# Mutations in a nanobody designed against HPr

The target was the phosphocarrier protein HPr from the Terrabacteria group.

Target sequence: MPEARVILKNPSGLHARPAAVFVQAANGFTADIILQRDGKEANGKSILAVMGLGAKCGTELVIRAEGEDADQALVTLVELVQAGLGEAS

Starting nanobody, numbered sequentially: QVQLQESGGGLVQAGGSLRLSCAASGYTSSIRAMAWYRQAPGKEREFVAAITRLLVEIYADSVKGRFTISRDNAKNTVYLQMNSLKPEDTAVYYCAARTEGTGPKFGYWGQGTQVTVSS

This is the structural model for those sequences.
Amino acid sequence: MPEARVILKNPSGLHARPAAVFVQAANGFTADIILQRDGKEANGKSILAVMGLGAKCGTELVIRAEGEDADQALVTLVELVQAGLGEAS
Amino acid sequence: QVQLQESGGGLVQAGGSLRLSCAASGYTSSIRAMAWYRQAPGKEREFVAAITRLLVEIYADSVKGRFTISRDNAKNTVYLQMNSLKPEDTAVYYCAARTEGTGPKFGYWGQGTQVTVSS
Repeated sequence: MPEARVILKNPSGLHARPAAVFVQAANGFTADIILQRDGKEANGKSILAVMGLGAKCGTELVIRAEGEDADQALVTLVELVQAGLGEAS
Repeated sequence: QVQLQESGGGLVQAGGSLRLSCAASGYTSSIRAMAWYRQAPGKEREFVAAITRLLVEIYADSVKGRFTISRDNAKNTVYLQMNSLKPEDTAVYYCAARTEGTGPKFGYWGQGTQVTVSS
């Protein structure tokens, strides 16, 4: 299962519209997506689970993926986080 | 138009190290991410590692802690430092690139370099 560590850069972190942007991108892949923050886990395809992590700007996330397109999913999601999840700074 | 050329493969004893290089040429400013894949005889190609333009590293579980991917943007080159090599690491190693034009897929591939780890 591939994994990546990435730091949230956008002001809102994984809340509201940035969380929806992440989840929408994750649902474009068949792989299972798991987010981890300080030992908490969330299904990366569930808006409620992702928002429930409480991840803020500056938080380090671990993104894990499992499935046929897991490699493409991880690279895409990491790039999206690094670009700010659609949120202007 | 991106071309990828791998180098650094060879024969090494178990426990040894190798460093693979992948030089990119052509329209390299379009490259978003670069990756290493490997394929052993009779097996499907598998993901090894990737690195994004902003240098975030992604690893398969089987190589985490033993392999390190890095990128020299000035030379348009990506590296794979392989330590603590095992016979199971024997494969052809392929460099791949993802660009603005390829979408989520790695659309550009090198010819591969053979890595053989003997006991």

All structures and binding effects are model predictions, and experiments might show otherwise.

## Variant 1

The binder received lysine in place of Arg32 and serine in place of Ala33, both in CDR1. Arg32 had rested against target Glu79, while Ala33 had only grazed target Val75 and Glu79. The modelled interaction became stronger, and this variant became the template for further mutations. Lys32 added a salt bridge to Glu79 and Ser33 a hydrogen bond, which together may have outweighed losses elsewhere, including a backbone hydrogen bond between binder Tyr59 and target Glu3.

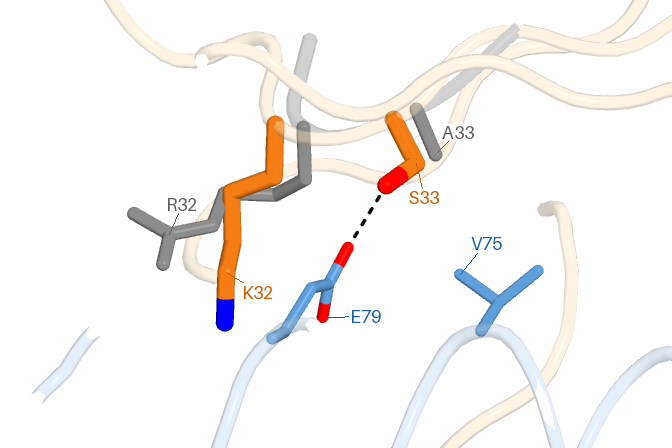
Lysine in place of Arg32 and serine in place of Ala33 near target Val75 and Glu79, with old side chains gray, new ones orange and target residues blue. These views use one predicted model apiece and draw its polar contacts as dashes; only those that persist from model to model count as bonds in the text.

## Variant 2

Alanine in place of Ser33 was paired with glutamine in place of Arg98 in CDR3. Both old residues had bonded to target Glu79, and Arg98 had also contacted target Val75 and Thr76. The variant ranked lower than the template. Gln98 kept a hydrogen bond to Thr76, but neither new residue bonded to Glu79, and binder Lys32 lost its salt bridge. Poorer pairing of that carboxylate was the likely cost.

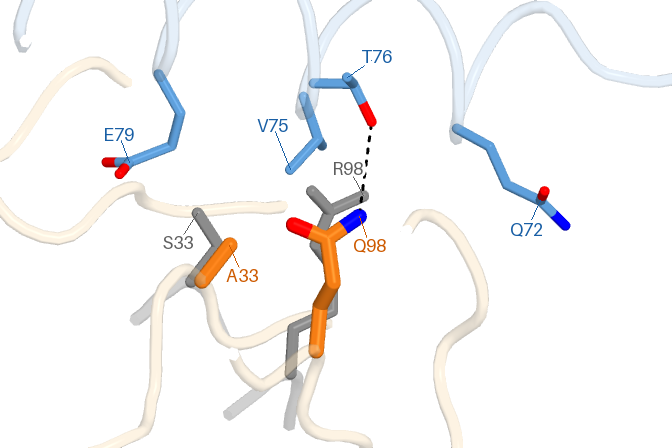
Alanine in place of Ser33 and glutamine in place of Arg98, with target Gln72, Val75, Thr76 and Glu79.

## Variant 3

Glycine was placed in CDR2 in place of Leu55, which had no stable target contact. The mutation was computed to be unfavorable and was dropped. Gly55 made no stable contact either, so the contacts offered no explanation, although glycine may have loosened the loop.

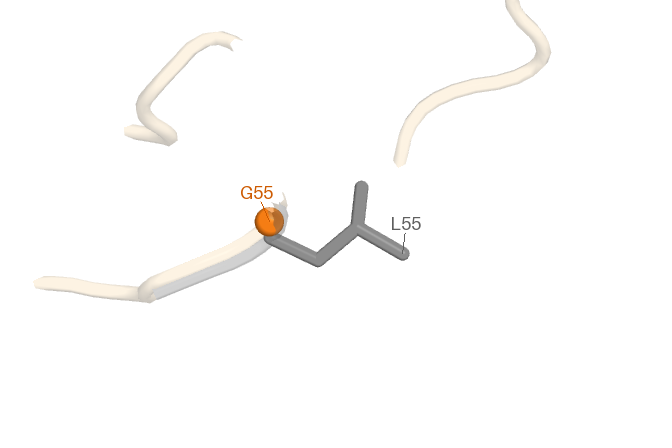
Glycine in place of Leu55, with no target residue close enough to draw.

## Variant 4

Serine stood in place of Thr99, a CDR3 residue without a lasting target contact. This variant ranked higher and became the template. Ser99 also lacked a steady partner, leaving the gain unexplained by contacts.

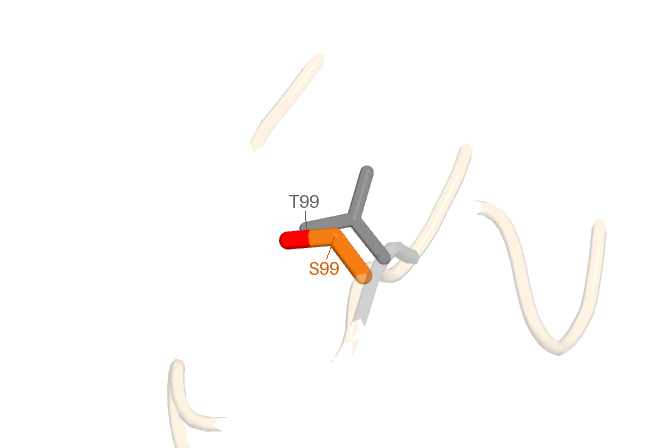
Serine in place of Thr99, with no target residue nearby.

## Variant 5

The binder carried asparagine in place of Ser33 and glutamine in place of Arg98. Both template residues had bonded to target Glu79, with Arg98 also reaching target Val75 and Thr76. The modelled interaction grew much weaker. Asn33 lay against Val75 and still hydrogen-bonded to Glu79, but Gln98 merely brushed the two. Losing the arginine's contacts, crowding at position 33, or both could have been responsible.

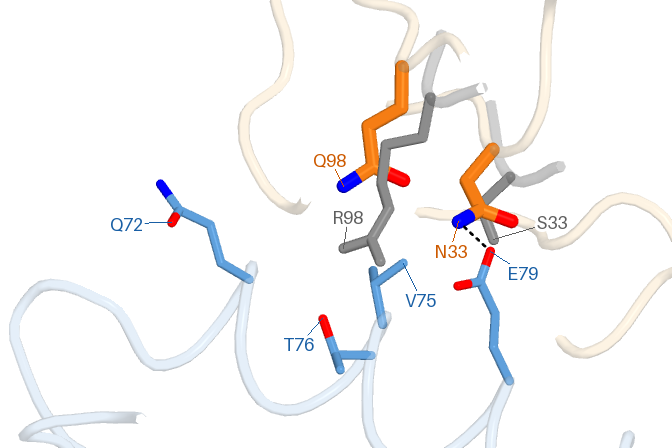
Asparagine in place of Ser33 and glutamine in place of Arg98, with target Gln72, Val75, Thr76 and Glu79.

## Variant 6

Alanine in place of Ser33 accompanied valine in place of Ile58 in CDR2. Ser33 had hydrogen-bonded to target Glu79, and Ile58 had covered a hydrophobic patch of target Ala4, Leu74 and Val75. The pair was computed to be strongly unfavorable. Ala33 made no bond to Glu79, and the shorter Val58 no longer reached Val75. Either loss may have mattered.

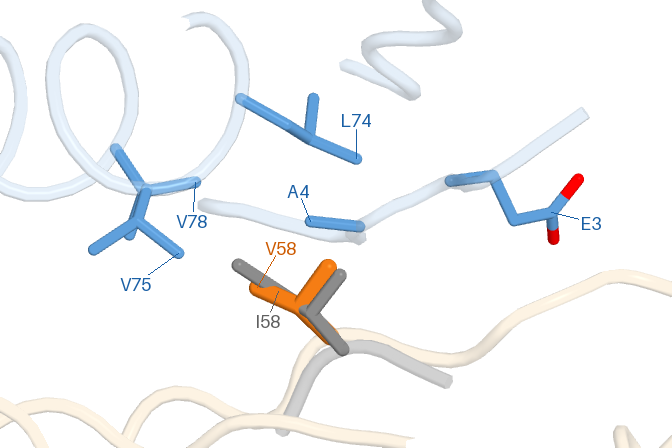
Valine in place of Ile58, with target Glu3, Ala4, Leu74, Val75 and Val78.

## Variant 7

CDR3 received asparagine in place of Arg98 and glycine in place of Lys105. Arg98 had engaged target Val75, Thr76 and Glu79, whereas Lys105 had scarcely touched target Gln72. The modelled interaction strengthened, and both mutations entered the template. Asn98 made only a hydrogen bond to Glu79, and Gly105 remained marginal. A compact amide may have fitted better beside the other partners of Glu79, but the thinner contacts did not explain the gain, and neither mutation was tested alone.

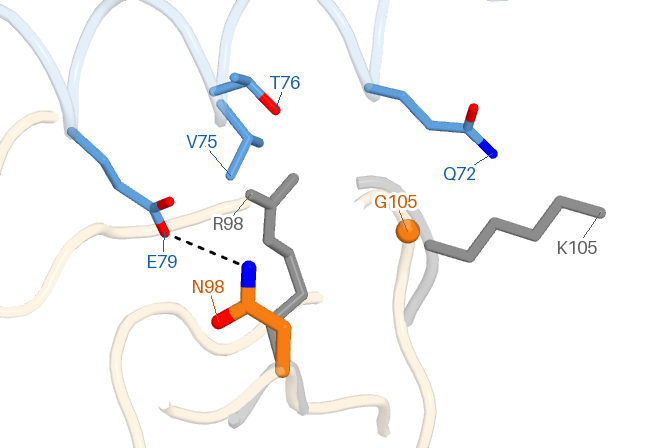
Asparagine in place of Arg98 and glycine in place of Lys105, with target Gln72, Val75, Thr76 and Glu79.

## Variant 8

Glutamine in place of Val56 in CDR2 was combined with arginine in place of Asn98. Val56 had leaned on target Val78, and Asn98 had hydrogen-bonded to target Glu79. The variant ranked far lower. Gln56 kept the Val78 contact and bonded to the backbone of target Arg5, while Arg98 formed a salt bridge with Glu79. However, binder Thr52 lost its packing against Val78, as did binder Ile58 against target Ala4, suggesting that the new polar bonds came at the expense of fit.

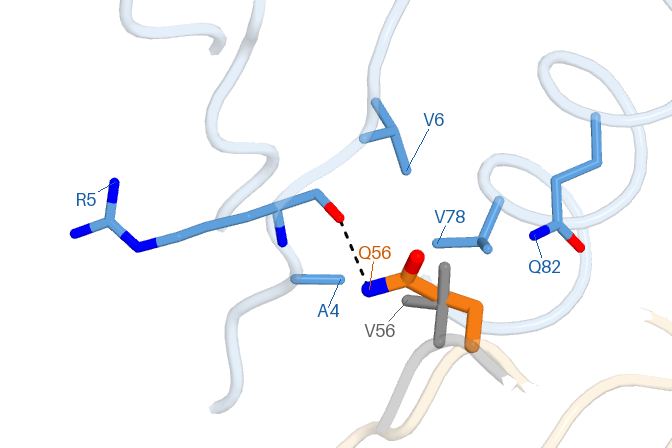
Glutamine in place of Val56, with target Ala4, Arg5, Val6, Val78 and Gln82.

## Variant 9

Tyrosine was introduced in place of Ile58, which had sat against target Ala4, Leu74 and Val75. This was computed to be highly unfavorable. No reliable binding pose emerged, so new contacts could not be assigned. The ring was possibly too large for this patch between strand and helix.

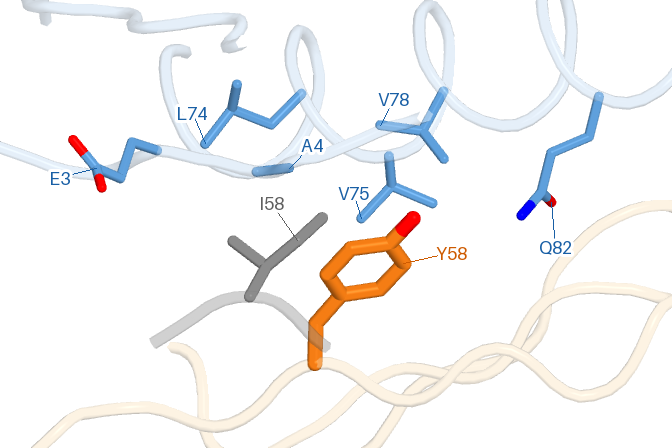
Tyrosine in place of Ile58, with target Glu3, Ala4, Leu74, Val75, Val78 and Gln82.

## Variant 10

The mutations were phenylalanine in place of Asn98, a hydrogen-bond partner of target Glu79, and serine in place of Gly105, which had skimmed target Gln72. The modelled interaction weakened. Phe98 settled against target Val75, Ser105 stayed peripheral, and binder Lys32 lost its salt bridge. The added nonpolar contact apparently did not repay the bonds lost at Glu79.

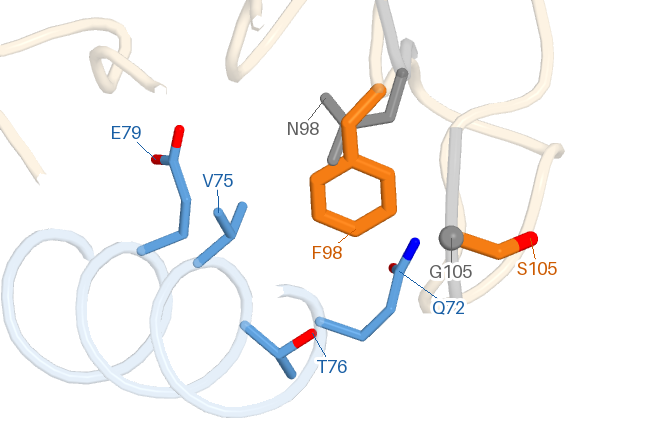
Phenylalanine in place of Asn98 and serine in place of Gly105, with target Gln72, Val75, Thr76 and Glu79.

## Variant 11

Methionine in place of Ser33 came with isoleucine in place of Leu54 in CDR2. Ser33 had bonded to target Glu79, and Leu54 had rested on target Gln82. The variant ranked much lower and could not be positioned on the target with confidence. Methionine's length or isoleucine's branching near the backbone might have disturbed the fit, but no contacts were available to tell.

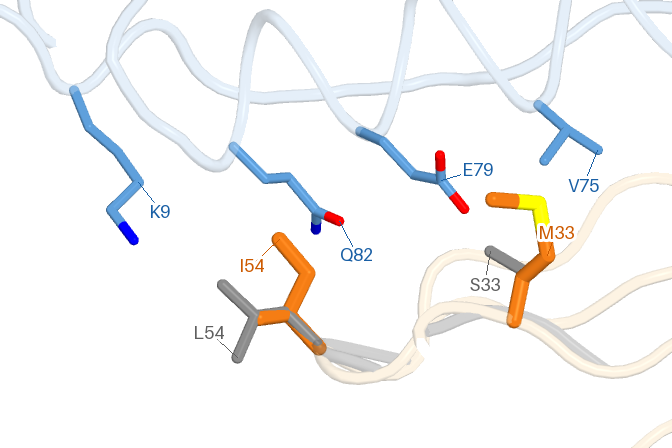
Methionine in place of Ser33 and isoleucine in place of Leu54, laid onto the template's pose, with target Lys9, Val75, Glu79 and Gln82.

## Variant 12

The binder had alanine in place of Ser33 and glycine in place of Leu54, residues that had contacted target Glu79 and Gln82, respectively. A much weaker modelled interaction resulted. Gly54 exchanged side-chain packing for a backbone hydrogen bond to Gln82. Glu79 gained a salt bridge with binder Arg53 but lost its bonds to binder positions 32, 33 and 98, suggesting that the serine helped organize this network.

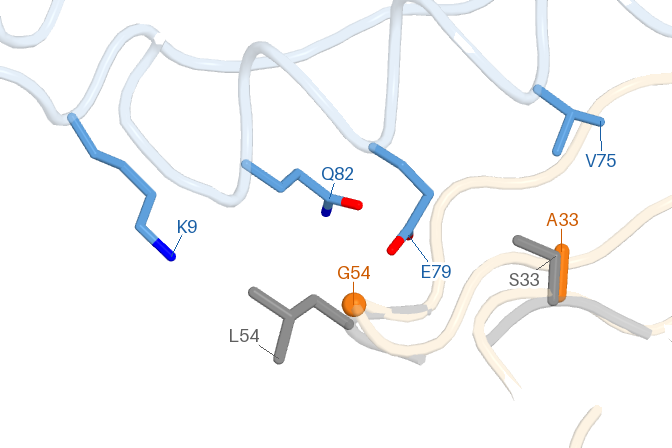
Alanine in place of Ser33 and glycine in place of Leu54, with target Lys9, Val75, Glu79 and Gln82.

## Variant 13

Histidine was tested alone in place of Ser33, which had hydrogen-bonded to target Glu79. It was computed to be very unfavorable. His33 pressed on target Val75 and bonded to Glu79 only through its backbone, while binder Lys32 and Asn98 lost their bonds to that residue. The ring probably disrupted an arrangement that had room for a small hydroxyl group.

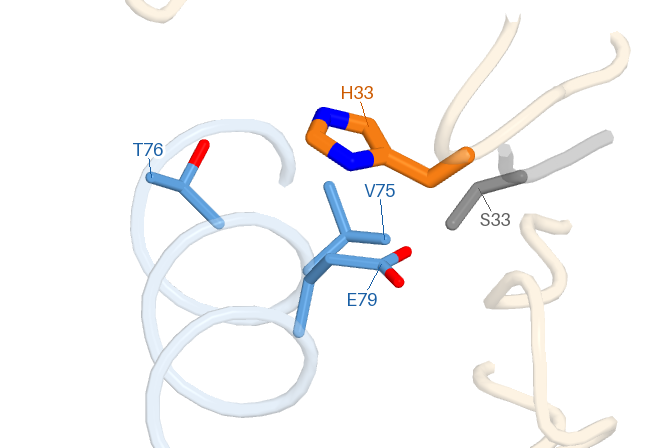
Histidine in place of Ser33, with target Val75, Thr76 and Glu79.

## Variant 14

Phenylalanine was put in place of Leu54, which had lain against target Gln82. The variant ranked far below the template. Phe54 kept that contact, and binder Ser33 gained a backbone hydrogen bond to target Glu79, so the contacts did not account for the drop.

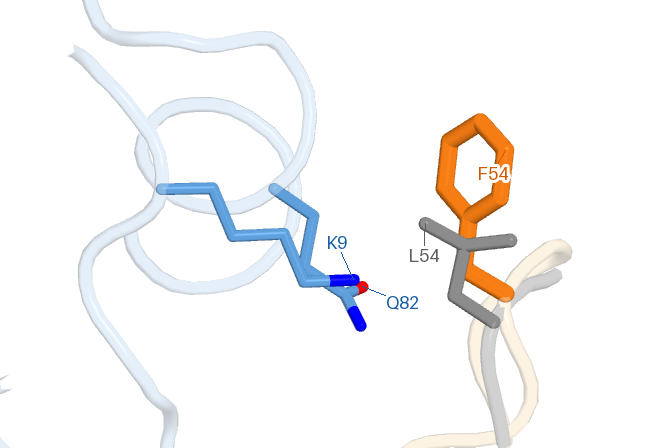
Phenylalanine in place of Leu54, with target Lys9 and Gln82.

## Variant 15

Tyrosine in place of Leu54 altered the same neighbor of target Gln82. The modelled interaction became far weaker, although Tyr54 still lay against Gln82. Together with the phenylalanine result, this suggested that aromatic rings suited the site less well than leucine, for reasons the contacts did not reveal.

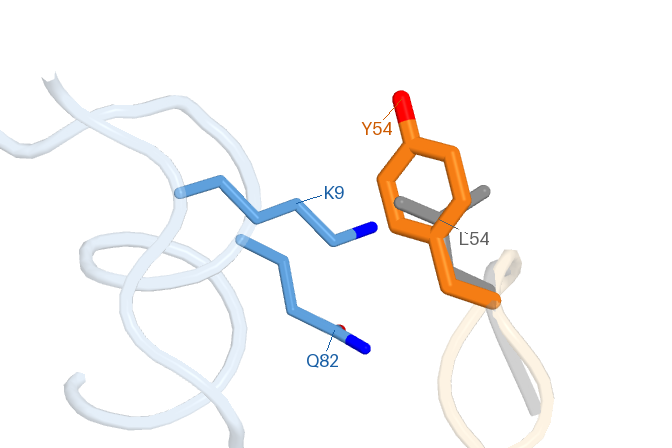
Tyrosine in place of Leu54, with target Lys9 and Gln82.

## Variant 16

CDR2 received phenylalanine in place of Tyr59, which had lightly touched target Pro2. The ranking was essentially unchanged, and the template was retained. Phe59 made the same faint contact, implying that the hydroxyl contributed little.

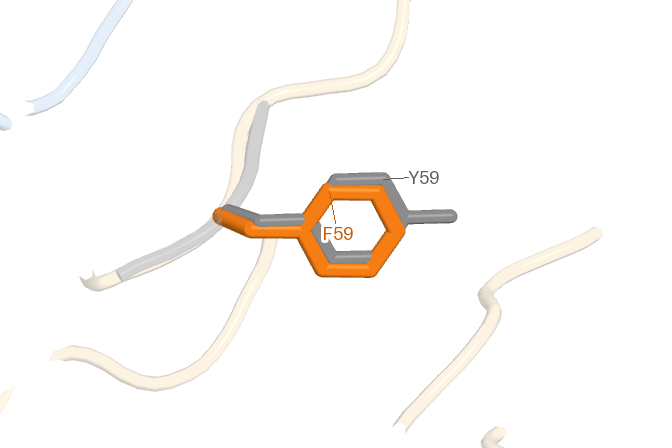
Phenylalanine in place of Tyr59, with no target residue close enough to draw.

## Final design and predicted preferences

Variant 7 was the best design and ranked far higher than the starting nanobody, with a confidently predicted interface. It carried Lys32, Ser33, Asn98, Ser99 and Gly105.

Final sequence: QVQLQESGGGLVQAGGSLRLSCAASGYTSSIKSMAWYRQAPGKEREFVAAITRLLVEIYADSVKGRFTISRDNAKNTVYLQMNSLKPEDTAVYYCAANSEGTGPGFGYWGQGTQVTVSS

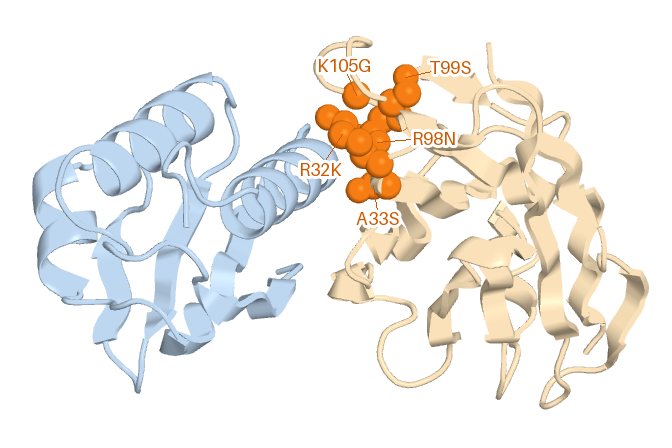
The final complex, with the target pale blue, the binder pale orange and side chains that differ from the start as orange spheres.

The predictions favored surrounding target Glu79 with complementary binder groups: a positive charge from Lys32, a small hydroxyl from Ser33 and a compact amide from Asn98. They also favored aliphatic side chains in CDR2, with Ile58 on target Ala4, Leu74 and Val75, Val56 on target Val78, and Leu54 on target Gln82. Binder residues that were never varied completed the interface: Tyr37 and Phe47 at target Asp71, Thr52 at target Val78 and Gln82, Asp61 at target Met1, Lys64 at target Glu3, and Phe106 at target Val75.

The predictions argued against aromatic rings at binder positions 33, 54 and 58 and against glycine at 55. Every variant that replaced Ser33 ranked lower, although only histidine was tested alone. New bonds were not favored when they came with a disrupted Glu79 network or lost hydrophobic packing.